Computed Edits to an Antibody Fv Against a Sphingomonadaceae Thioesterase

The target is a thioesterase, an enzyme class that hydrolyses thioester bonds, from Sphingomonadaceae; the sequence may be one domain of it. The binder is an antibody Fv, with chains called VH and VL and residues numbered sequentially along each. Nothing here is measured in a laboratory: the structures are computed, and each effect is called from a structure prediction model's own rating of the interface. Whether any design really binds is unknown.

Target sequence: MAKPDPALLDPARYPFSCTIETRFSDLDVNMHINHVALAGMVEDGRVRFHQKIGYSDLLVNQSSMVANLQVDFLGEGQYPAAIAVHSAVGEVGRTSHRIINLVTQDGRLIALAQTTIVAVGPDGPSPLPDRFRQAIPQWMLRA

Starting design, VH and VL: VH: QVQLQQWGAGLLKPSETLSLTCGVYGESFGGYPWSWVRQPPGKRLEWIGEIIHLGFTDYHPSLKSRVTISLDMSKNQFSLNLTSVTAADTAVYFCARAPDLVNQYFAPWGQGTLVTVSS VL: DIQMTQSPSFVSASVGDRVTITCRASQGINNKLAWYQQKPGKAPKLVIYAASKLQSGVPSRFSGSGSGTEFTLTISSLQPEDFATYYCQHFYSSLSFGQGTKLEIK

The two are predicted to dock like this:
Amino acid sequence: MAKPDPALLDPARYPFSCTIETRFSDLDVNMHINHVALAGMVEDGRVRFHQKIGYSDLLVNQSSMVANLQVDFLGEGQYPAAIAVHSAVGEVGRTSHRIINLVTQDGRLIALAQTTIVAVGPDGPSPLPDRFRQAIPQWMLRA
Amino acid sequence: QVQLQQWGAGLLKPSETLSLTCGVYGESFGGYPWSWVRQPPGKRLEWIGEIIHLGFTDYHPSLKSRVTISLDMSKNQFSLNLTSVTAADTAVYFCARAPDLVNQYFAPWGQGTLVTVSS
Amino acid sequence: DIQMTQSPSFVSASVGDRVTITCRASQGINNKLAWYQQKPGKAPKLVIYAASKLQSGVPSRFSGSGSGTEFTLTISSLQPEDFATYYCQHFYSSLSFGQGTKLEIK
Repeated sequence: MAKPDPALLDPARYPFSCTIETRFSDLDVNMHINHVALAGMVEDGRVRFHQKIGYSDLLVNQSSMVANLQVDFLGEGQYPAAIAVHSAVGEVGRTSHRIINLVTQDGRLIALAQTTIVAVGPDGPSPLPDRFRQAIPQWMLRA
Repeated sequence: QVQLQQWGAGLLKPSETLSLTCGVYGESFGGYPWSWVRQPPGKRLEWIGEIIHLGFTDYHPSLKSRVTISLDMSKNQFSLNLTSVTAADTAVYFCARAPDLVNQYFAPWGQGTLVTVSS
Repeated sequence: DIQMTQSPSFVSASVGDRVTITCRASQGINNKLAWYQQKPGKAPKLVIYAASKLQSGVPSRFSGSGSGTEFTLTISSLQPEDFATYYCQHFYSSLSFGQGTKLEIK
């Protein structure tokens, strides 16, 4: 199992962040945030990021589909401190793009997630529009 | 190490349907995008299309009306059907894998199948 | 649609020579470019991906450079087994290949 690229583990490289409150009901028997709840927080953060960038408005006669979610669990999340979900666009392909989410809590690394999202037109996957490609550079992972 | 092996009929008459199958060996079939690429004799490579593990397909616009790529998860196989062939469809056909959904470069490739459409 | 043009169409060179092959895109494609080596009767073999990254198992004499619209594949010291046709390929907003550069060893 390969370790995540260290460049992905620096919150300062992410152009967007949001805070998600933890809940006691999200804890597992060891009093850590359970993996299902954490995946849900990743999704919530990603959705907020897409809203910030205006993702739906960048599409042309297309919807979107999550084709893959990969999560590396880096540390244990705790209650009651809030978590931060840091978001950036990673690779941009012909019909799809990758969102990278880094989850931290009080400066600790909790998780790294990568989600692949496919733009879907009337006949299936279709190319991302030029307006999407023009808008995205400001939202990519910073150098 | 994953290997791709392909098979199917290599000689067709005009208006027939080209049908090729690619078998995946050595590693799990997985969620990789699987493509067909062709090369007319002496000419450049031409991407035909791909299929992903959810059954979604994406085809080159010039071929979309005639091409179907299908997936058989139980056999670790994917296939190409190209309808209404003409002499212009004469080419070596390759199956190939991309590493993921955002990176459409290809390794490994199948061994290639020459398909000739007679006049 | 993005047109990929390779130059030169043919290269004749000796073992040990440094060879450079160029691929030009009709519009910017960032680093969404790959290079392939194809020997007669064989499938293409990936050499370079992401414009400059060397594929596993490919000798270090191969290198790629460029971004945007102009890209190069360089073989620093040509070997007899490097005889082949080389293709560039982009996957930015569409997917297409260059017309190829045939490399012949003198």

In the starting pose, VH covers target strands and a neighbouring loop. VH Leu54 and Phe56 pack on target Met65, and Phe56 also reaches Pro125. VH Asp58 forms a salt bridge with target Arg94, which Trp47 packs against and Gln104 hydrogen bonds and packs against. VH Asp100 pairs with target Arg98, Leu101 packs on Thr116 and makes a backbone hydrogen bond to Ser96, and Val102 packs on Glu91, Ser96 and His97. From VL, Lys32 pairs with target Glu91 and hydrogen bonds to the backbone of Val92, while Tyr92 packs on Arg133 and makes a backbone hydrogen bond to it.

The first candidate combines VL Phe91 to Trp with VL Ser93 to Thr. What happens to predicted binding with this pair is that it goes up, and both edits enter the running best. Phe91 only grazes target Arg94, and Trp91 adds no more than a light touch on Gly93. Ser93 lightly contacts Arg94, Pro127 and Arg133; Thr93 packs properly on Arg133. Thr's extra methyl may help, though the pair cannot be separated.

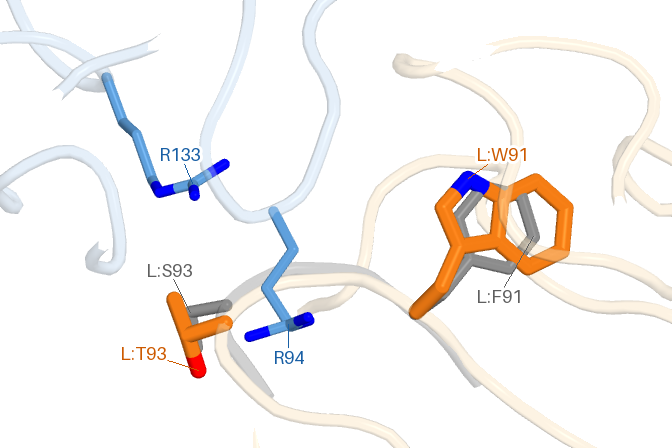
VL Phe91 to Trp and Ser93 to Thr near target Arg94 and Arg133, with old side chains gray, new ones orange and target residues blue. These views use one predicted model apiece and draw its polar contacts as dashes; a bond that most other predictions lack is treated as absent in the text.

The next candidate joins VH Thr57 to Asp and VH Leu101 to Asp. Bearing both substitutions, the binder is predicted to bind far less strongly, and neither is kept. Thr57 merely brushes target Pro125, whereas Leu101 packs on Thr116 and makes a backbone hydrogen bond to Ser96. The model no longer places the variant reliably, so its contacts cannot be read. A likely cost is putting a charge where Leu101 made a nonpolar contact.

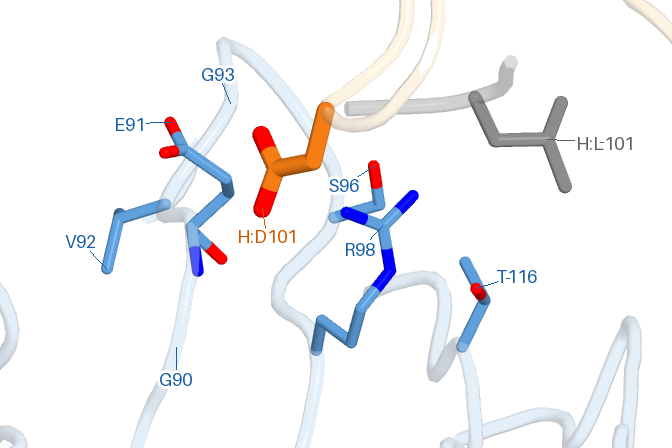
VH Leu101 to Asp, laid onto the earlier design's pose, near target Glu91, Ser96, Arg98 and Thr116.

A single edit follows, VH Phe56 to Leu. Versus the running best, it is predicted to bind better, and Leu56 is carried forward. Both side chains pack on target Met65 and Pro125, so the contacts do not explain the gain. Perhaps the smaller, aliphatic Leu suits this nonpolar patch better than an aromatic ring.

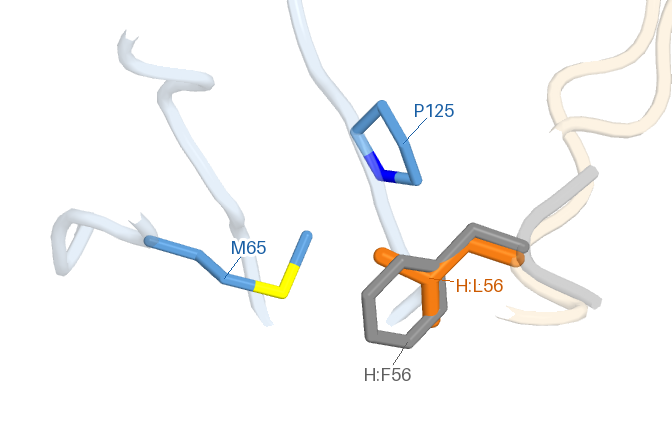
VH Phe56 to Leu beside target Met65 and Pro125.

Next come VL Lys32 to Tyr and VL Tyr92 to Phe together: by prediction, a far worse binder, so Lys32 and Tyr92 stay. Lys32 hydrogen bonds through its side chain to the backbone of target Val92, close to Glu91; Tyr92 packs on Arg133 and hydrogen bonds to it through its own backbone. The variant has no dependable pose. Losing the positive charge near Glu91 probably hurts, but the two edits are not separated.

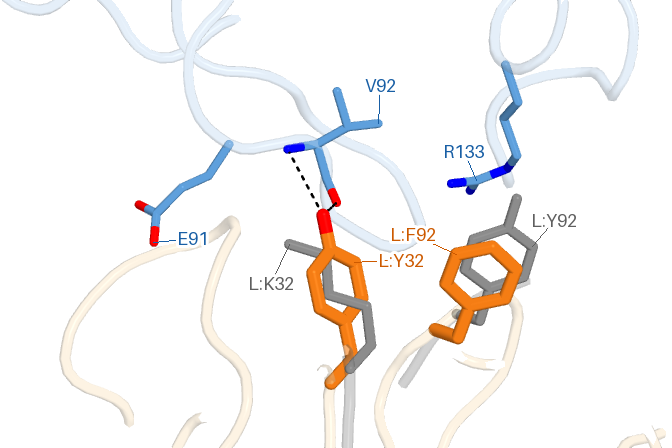
VL Lys32 to Tyr and Tyr92 to Phe near target Glu91, Val92 and Arg133.

Another candidate pairs VH Leu56 to Arg with VH Val102 to Ile. Carrying them, the binder is predicted to bind far worse than the running best, which is unchanged. Arg56 still packs on target Met65 and Pro125, and Ile102 keeps Val102's contacts with Glu91, Ser96 and His97 while adding Arg98 and Thr116. No lost contact accounts for the fall; a charged side chain against nonpolar Met65 and Pro125 is one plausible cause.

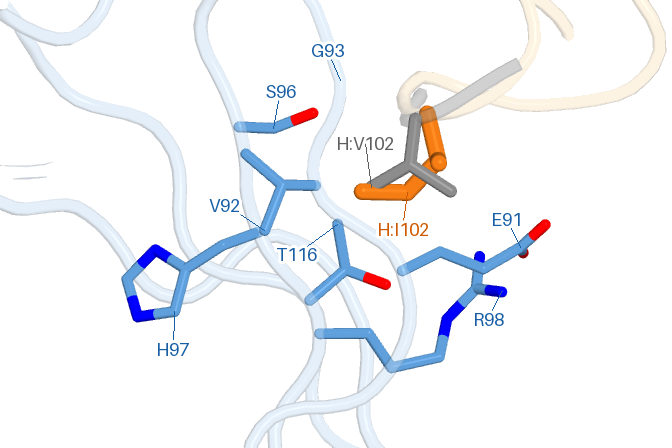
VH Val102 to Ile near target Glu91, Ser96, His97, Arg98 and Thr116.

VH Asp100 to Gly is then tried with VL Thr93 to Ile. What happens to predicted binding is that it drops sharply, and both edits are discarded. Asp100 forms a salt bridge with target Arg98; Gly100 has no side chain to replace it. Thr93 packs on Arg133, while Ile93 makes only light contacts there and with Arg94 and Pro127. VH Trp47 also loses its packing on Arg94. The missing negative charge opposite Arg98 is a probable contributor.

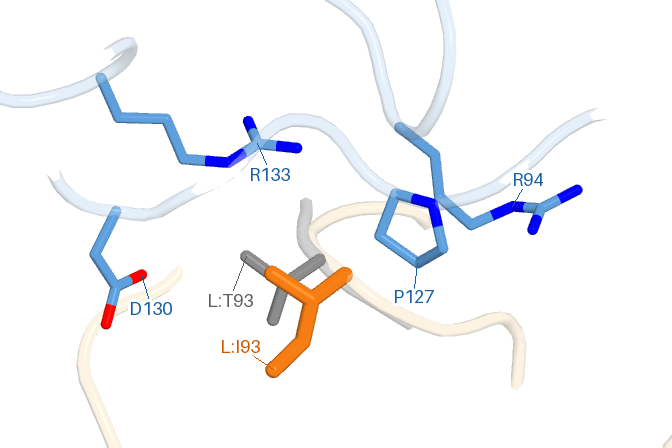
VL Thr93 to Ile near target Arg94, Pro127, Asp130 and Arg133.

The following candidate has VH Thr57 to Arg and VH Leu101 to Asn. Bearing these substitutions, the binder is predicted to bind with about the same strength, and the running best keeps Thr57 and Leu101. Thr57 skims target Asp123 and Pro125, and Arg57 adds only a light touch on Gly124. Asn101 retains the backbone hydrogen bond to Ser96 but gives up Leu101's packing on Thr116. Small opposing effects may cancel; the pair cannot show whether they do.

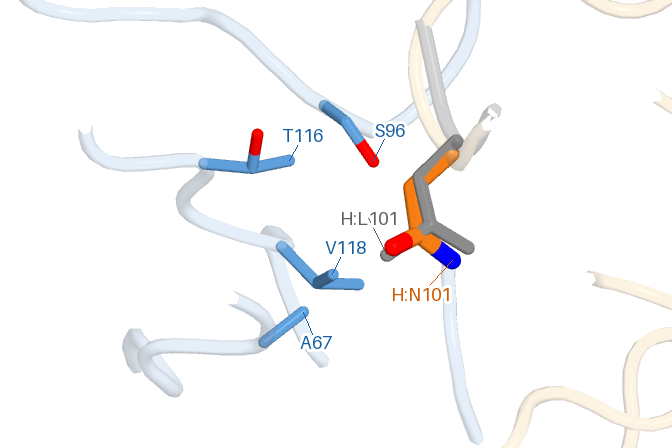
VH Leu101 to Asn near target Ala67, Ser96, Thr116 and Val118.

VH Leu56 to Val now accompanies VL Ser94 to Trp. Versus the running best, the pair is predicted to bind far worse, and it is dropped. Leu56 packs on target Met65 and Pro125, and Ser94 lightly meets Arg94. No reliable pose exists for the variant. The much larger Trp may be hard to fit at position 94, but that remains a guess.

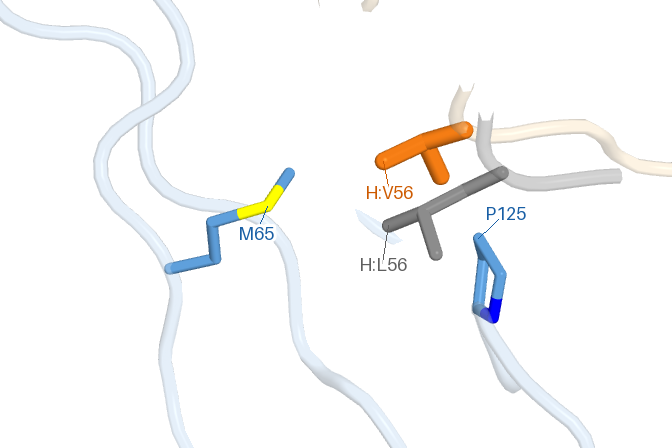
VH Leu56 to Val beside target Met65 and Pro125.

VH Glu50 to Gln and VL Thr93 to Gln form the next pair: a worse binder, by prediction, and not adopted. Glu50 and Gln50 both lie lightly against target Arg94. Gln93 keeps Thr93's packing on Arg133 and gains a hydrogen bond to Asp130, so the contacts alone do not explain the decline. Removing Glu50's negative charge near Arg94 may outweigh the added bond.

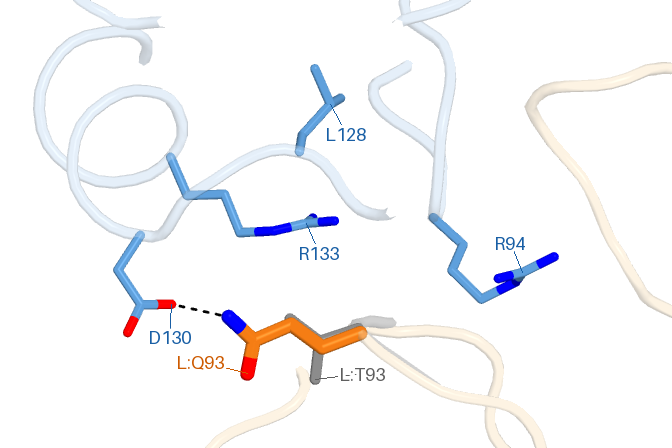
VL Thr93 to Gln near target Arg94, Leu128, Asp130 and Arg133.

VH Leu56 to Val returns, this time with VH Val102 to Leu. Carrying both, the binder is expected to bind worse than the running best, which again stands. Val56 packs on target Met65 and Pro125 as Leu56 does. Leu102 keeps Val102's packing on Glu91, Ser96 and His97 and extends to Arg98. These contacts leave the loss unexplained, though the smaller Val56 may fill its site less well.

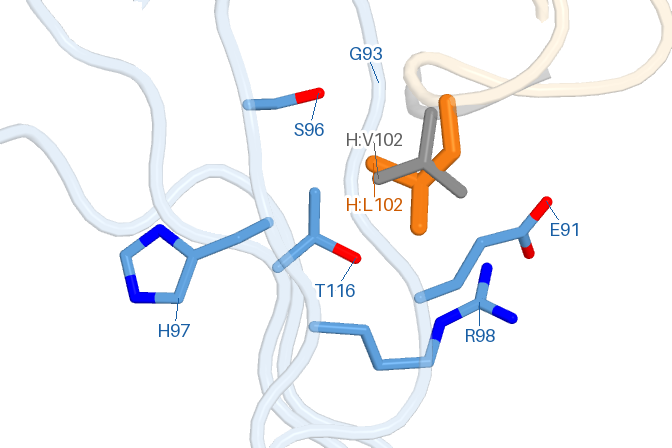
VH Val102 to Leu near target Glu91, Ser96, His97, Arg98 and Thr116.

The next two edits are VH Leu101 to Tyr and VL Leu95 to Phe. What happens to predicted binding with them is that it goes down, and neither is retained. Tyr101 exchanges packing on target Thr116 for Ala67 and Val118, keeping the backbone hydrogen bond to Ser96. Phe95 packs on Arg94, which Leu95 only grazes. VH Glu50 gains a salt bridge with Arg94 as Trp47 loses its packing there. The contacts do not settle the matter; two added aromatic rings may simply be too bulky.

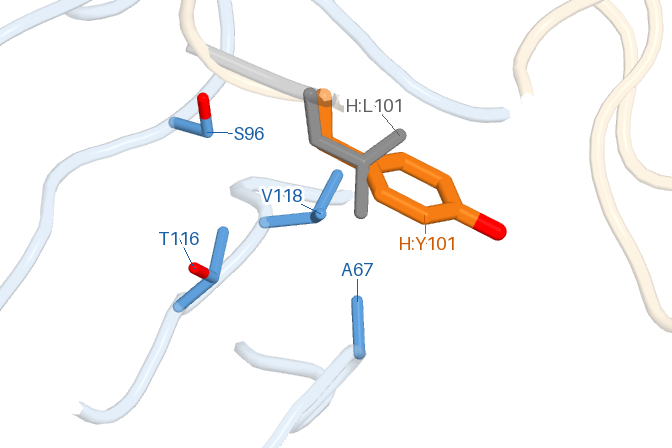
VH Leu101 to Tyr near target Ala67, Ser96, Thr116 and Val118.

VH Leu54 to Tyr is joined by VL Ser94 to Arg. Bearing these substitutions, the binder is predicted to bind the target far less strongly, and both are rejected. Leu54 packs on target Ala67, and Ser94 has a slight contact with Arg94. The new pose is too uncertain to interpret. A second positive charge beside the target's own Arg94 could well be repelled.

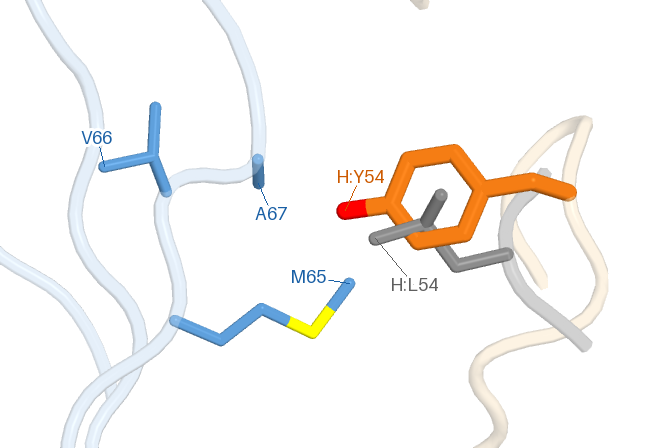
VH Leu54 to Tyr near target Met65, Val66 and Ala67.

VL Tyr92 to Glu is tested alone. Versus the running best, it is predicted to bind worse, so Tyr92 remains. The backbone hydrogen bond to target Arg133 survives, but the ring's packing gives way to a salt bridge with the same arginine. VH Asp100 also comes close to target Glu91, a contact between like charges. The ring's broad packing is apparently worth more than the new charge pair.

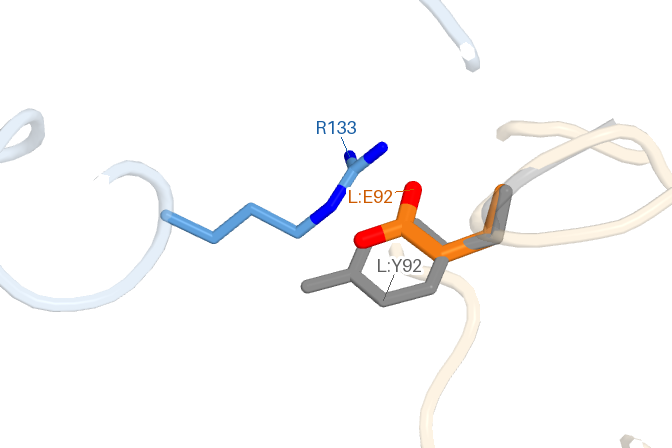
VL Tyr92 to Glu beside target Arg133.

VH Gln104 to Glu is combined with VL Leu95 to Ile: a better binder, by prediction, and both edits join the running best. Gln104 hydrogen bonds to target Arg94, while Glu104 packs on it and forms a salt bridge. Ile95 packs on Arg94 where Leu95 only grazes it. VH Glu50 also gains a salt bridge with Arg94, and Val102 packs on Gly93; in exchange, Trp47 loses its packing on Arg94 and Leu101 its backbone hydrogen bond to Ser96. Added negative charge facing Arg94 is a reasonable explanation, with the share due to Ile95 unknown.

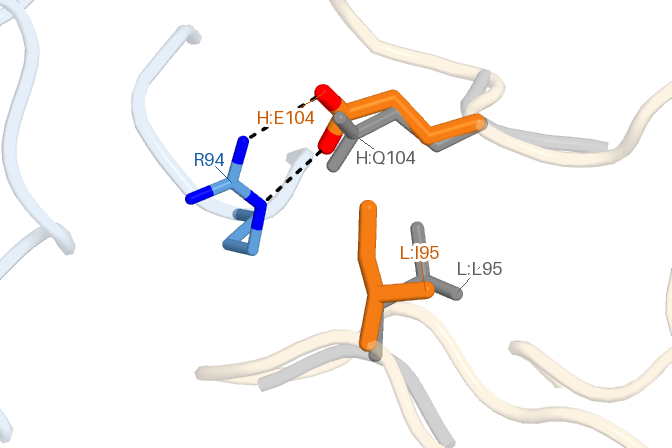
VH Gln104 to Glu and VL Leu95 to Ile around target Arg94.

VH Asp58 to Phe and VH Val102 to His make up another candidate. Carrying them, the binder is predicted to bind far worse than the running best, and both are set aside. Asp58 forms a salt bridge with target Arg94 and packs on Pro125; Val102 packs on Glu91, Gly93, Ser96 and His97. The variant's pose is not trustworthy. Phe58 cannot supply the negative charge that Asp58 offers Arg94, which probably matters.

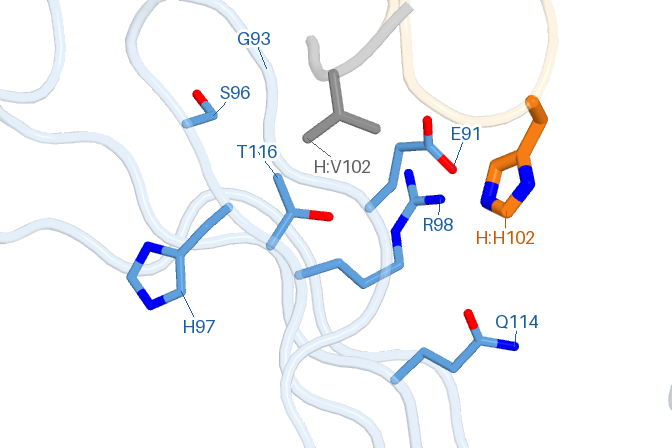
VH Val102 to His, laid onto the earlier design's pose, near target Glu91, Gly93, Ser96, His97 and Thr116.

Finally, VH Glu104 to Leu is examined alone. What happens to predicted binding is that it falls steeply, so Glu104 stays. Leu104 only brushes target Arg94, losing both the salt bridge and the packing, and VL Ile95 no longer packs there either. VH Leu101 regains its backbone hydrogen bond to Ser96, without rescuing the prediction. An uncharged side chain cannot pair with Arg94, the likeliest reason for the drop.

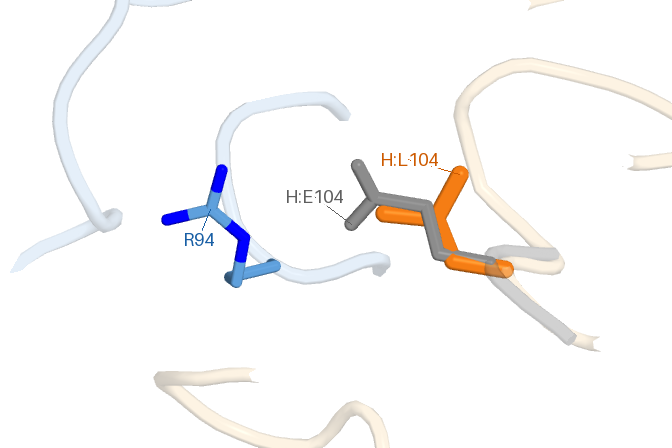
VH Glu104 to Leu beside target Arg94.

The overall best is therefore the design carrying VH Phe56 to Leu and Gln104 to Glu with VL Phe91 to Trp, Ser93 to Thr and Leu95 to Ile. It is predicted to bind far better than the starting design, and its modelled interface is confident.

Final design, VH and VL: VH: QVQLQQWGAGLLKPSETLSLTCGVYGESFGGYPWSWVRQPPGKRLEWIGEIIHLGLTDYHPSLKSRVTISLDMSKNQFSLNLTSVTAADTAVYFCARAPDLVNEYFAPWGQGTLVTVSS VL: DIQMTQSPSFVSASVGDRVTITCRASQGINNKLAWYQQKPGKAPKLVIYAASKLQSGVPSRFSGSGSGTEFTLTISSLQPEDFATYYCQHWYTSISFGQGTKLEIK

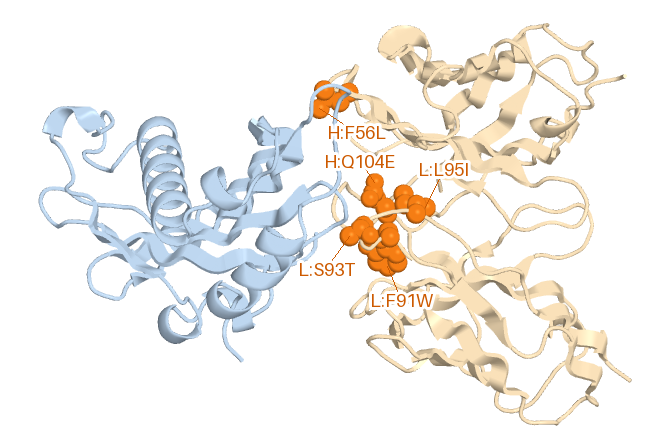
The whole final complex, with the target pale blue, the binder pale orange and the side chains that differ from the start as orange spheres.

What the predictions favor is charge matched to charge around a nonpolar patch. Target Arg94 wants acidic partners: VH Glu104 has the clearest support, since changing it alone to Leu is costly, while Asp58 and Glu50 also pair with Arg94 but are tested only alongside other edits. VH Asp100 answers Arg98, and VL Lys32 answers Glu91; losing either coincides with a large drop, again in paired edits. At VL 92, Tyr packing on Arg133 is preferred to Glu, even though Glu forms a salt bridge.

Met65, Ala67 and Pro125 call for aliphatic side chains at VH 54 and 56. Leu56 is favored over Phe in a direct comparison, and the Val and Arg versions fare worse only in company. VH 102 is best left as Val, as Ile, Leu and His all appear in weaker pairs. VH 101 seems more tolerant: Asn comes through a paired edit about level, whereas the pairs with Asp or Tyr do worse. At the VL edge, Thr93 and Ile95 accompany gains, but their own shares are unproven. The choices to avoid are uncharged replacements for the acids facing Arg94 and Arg98, charge on the nonpolar patch and, more tentatively, Trp or Arg at VL 94.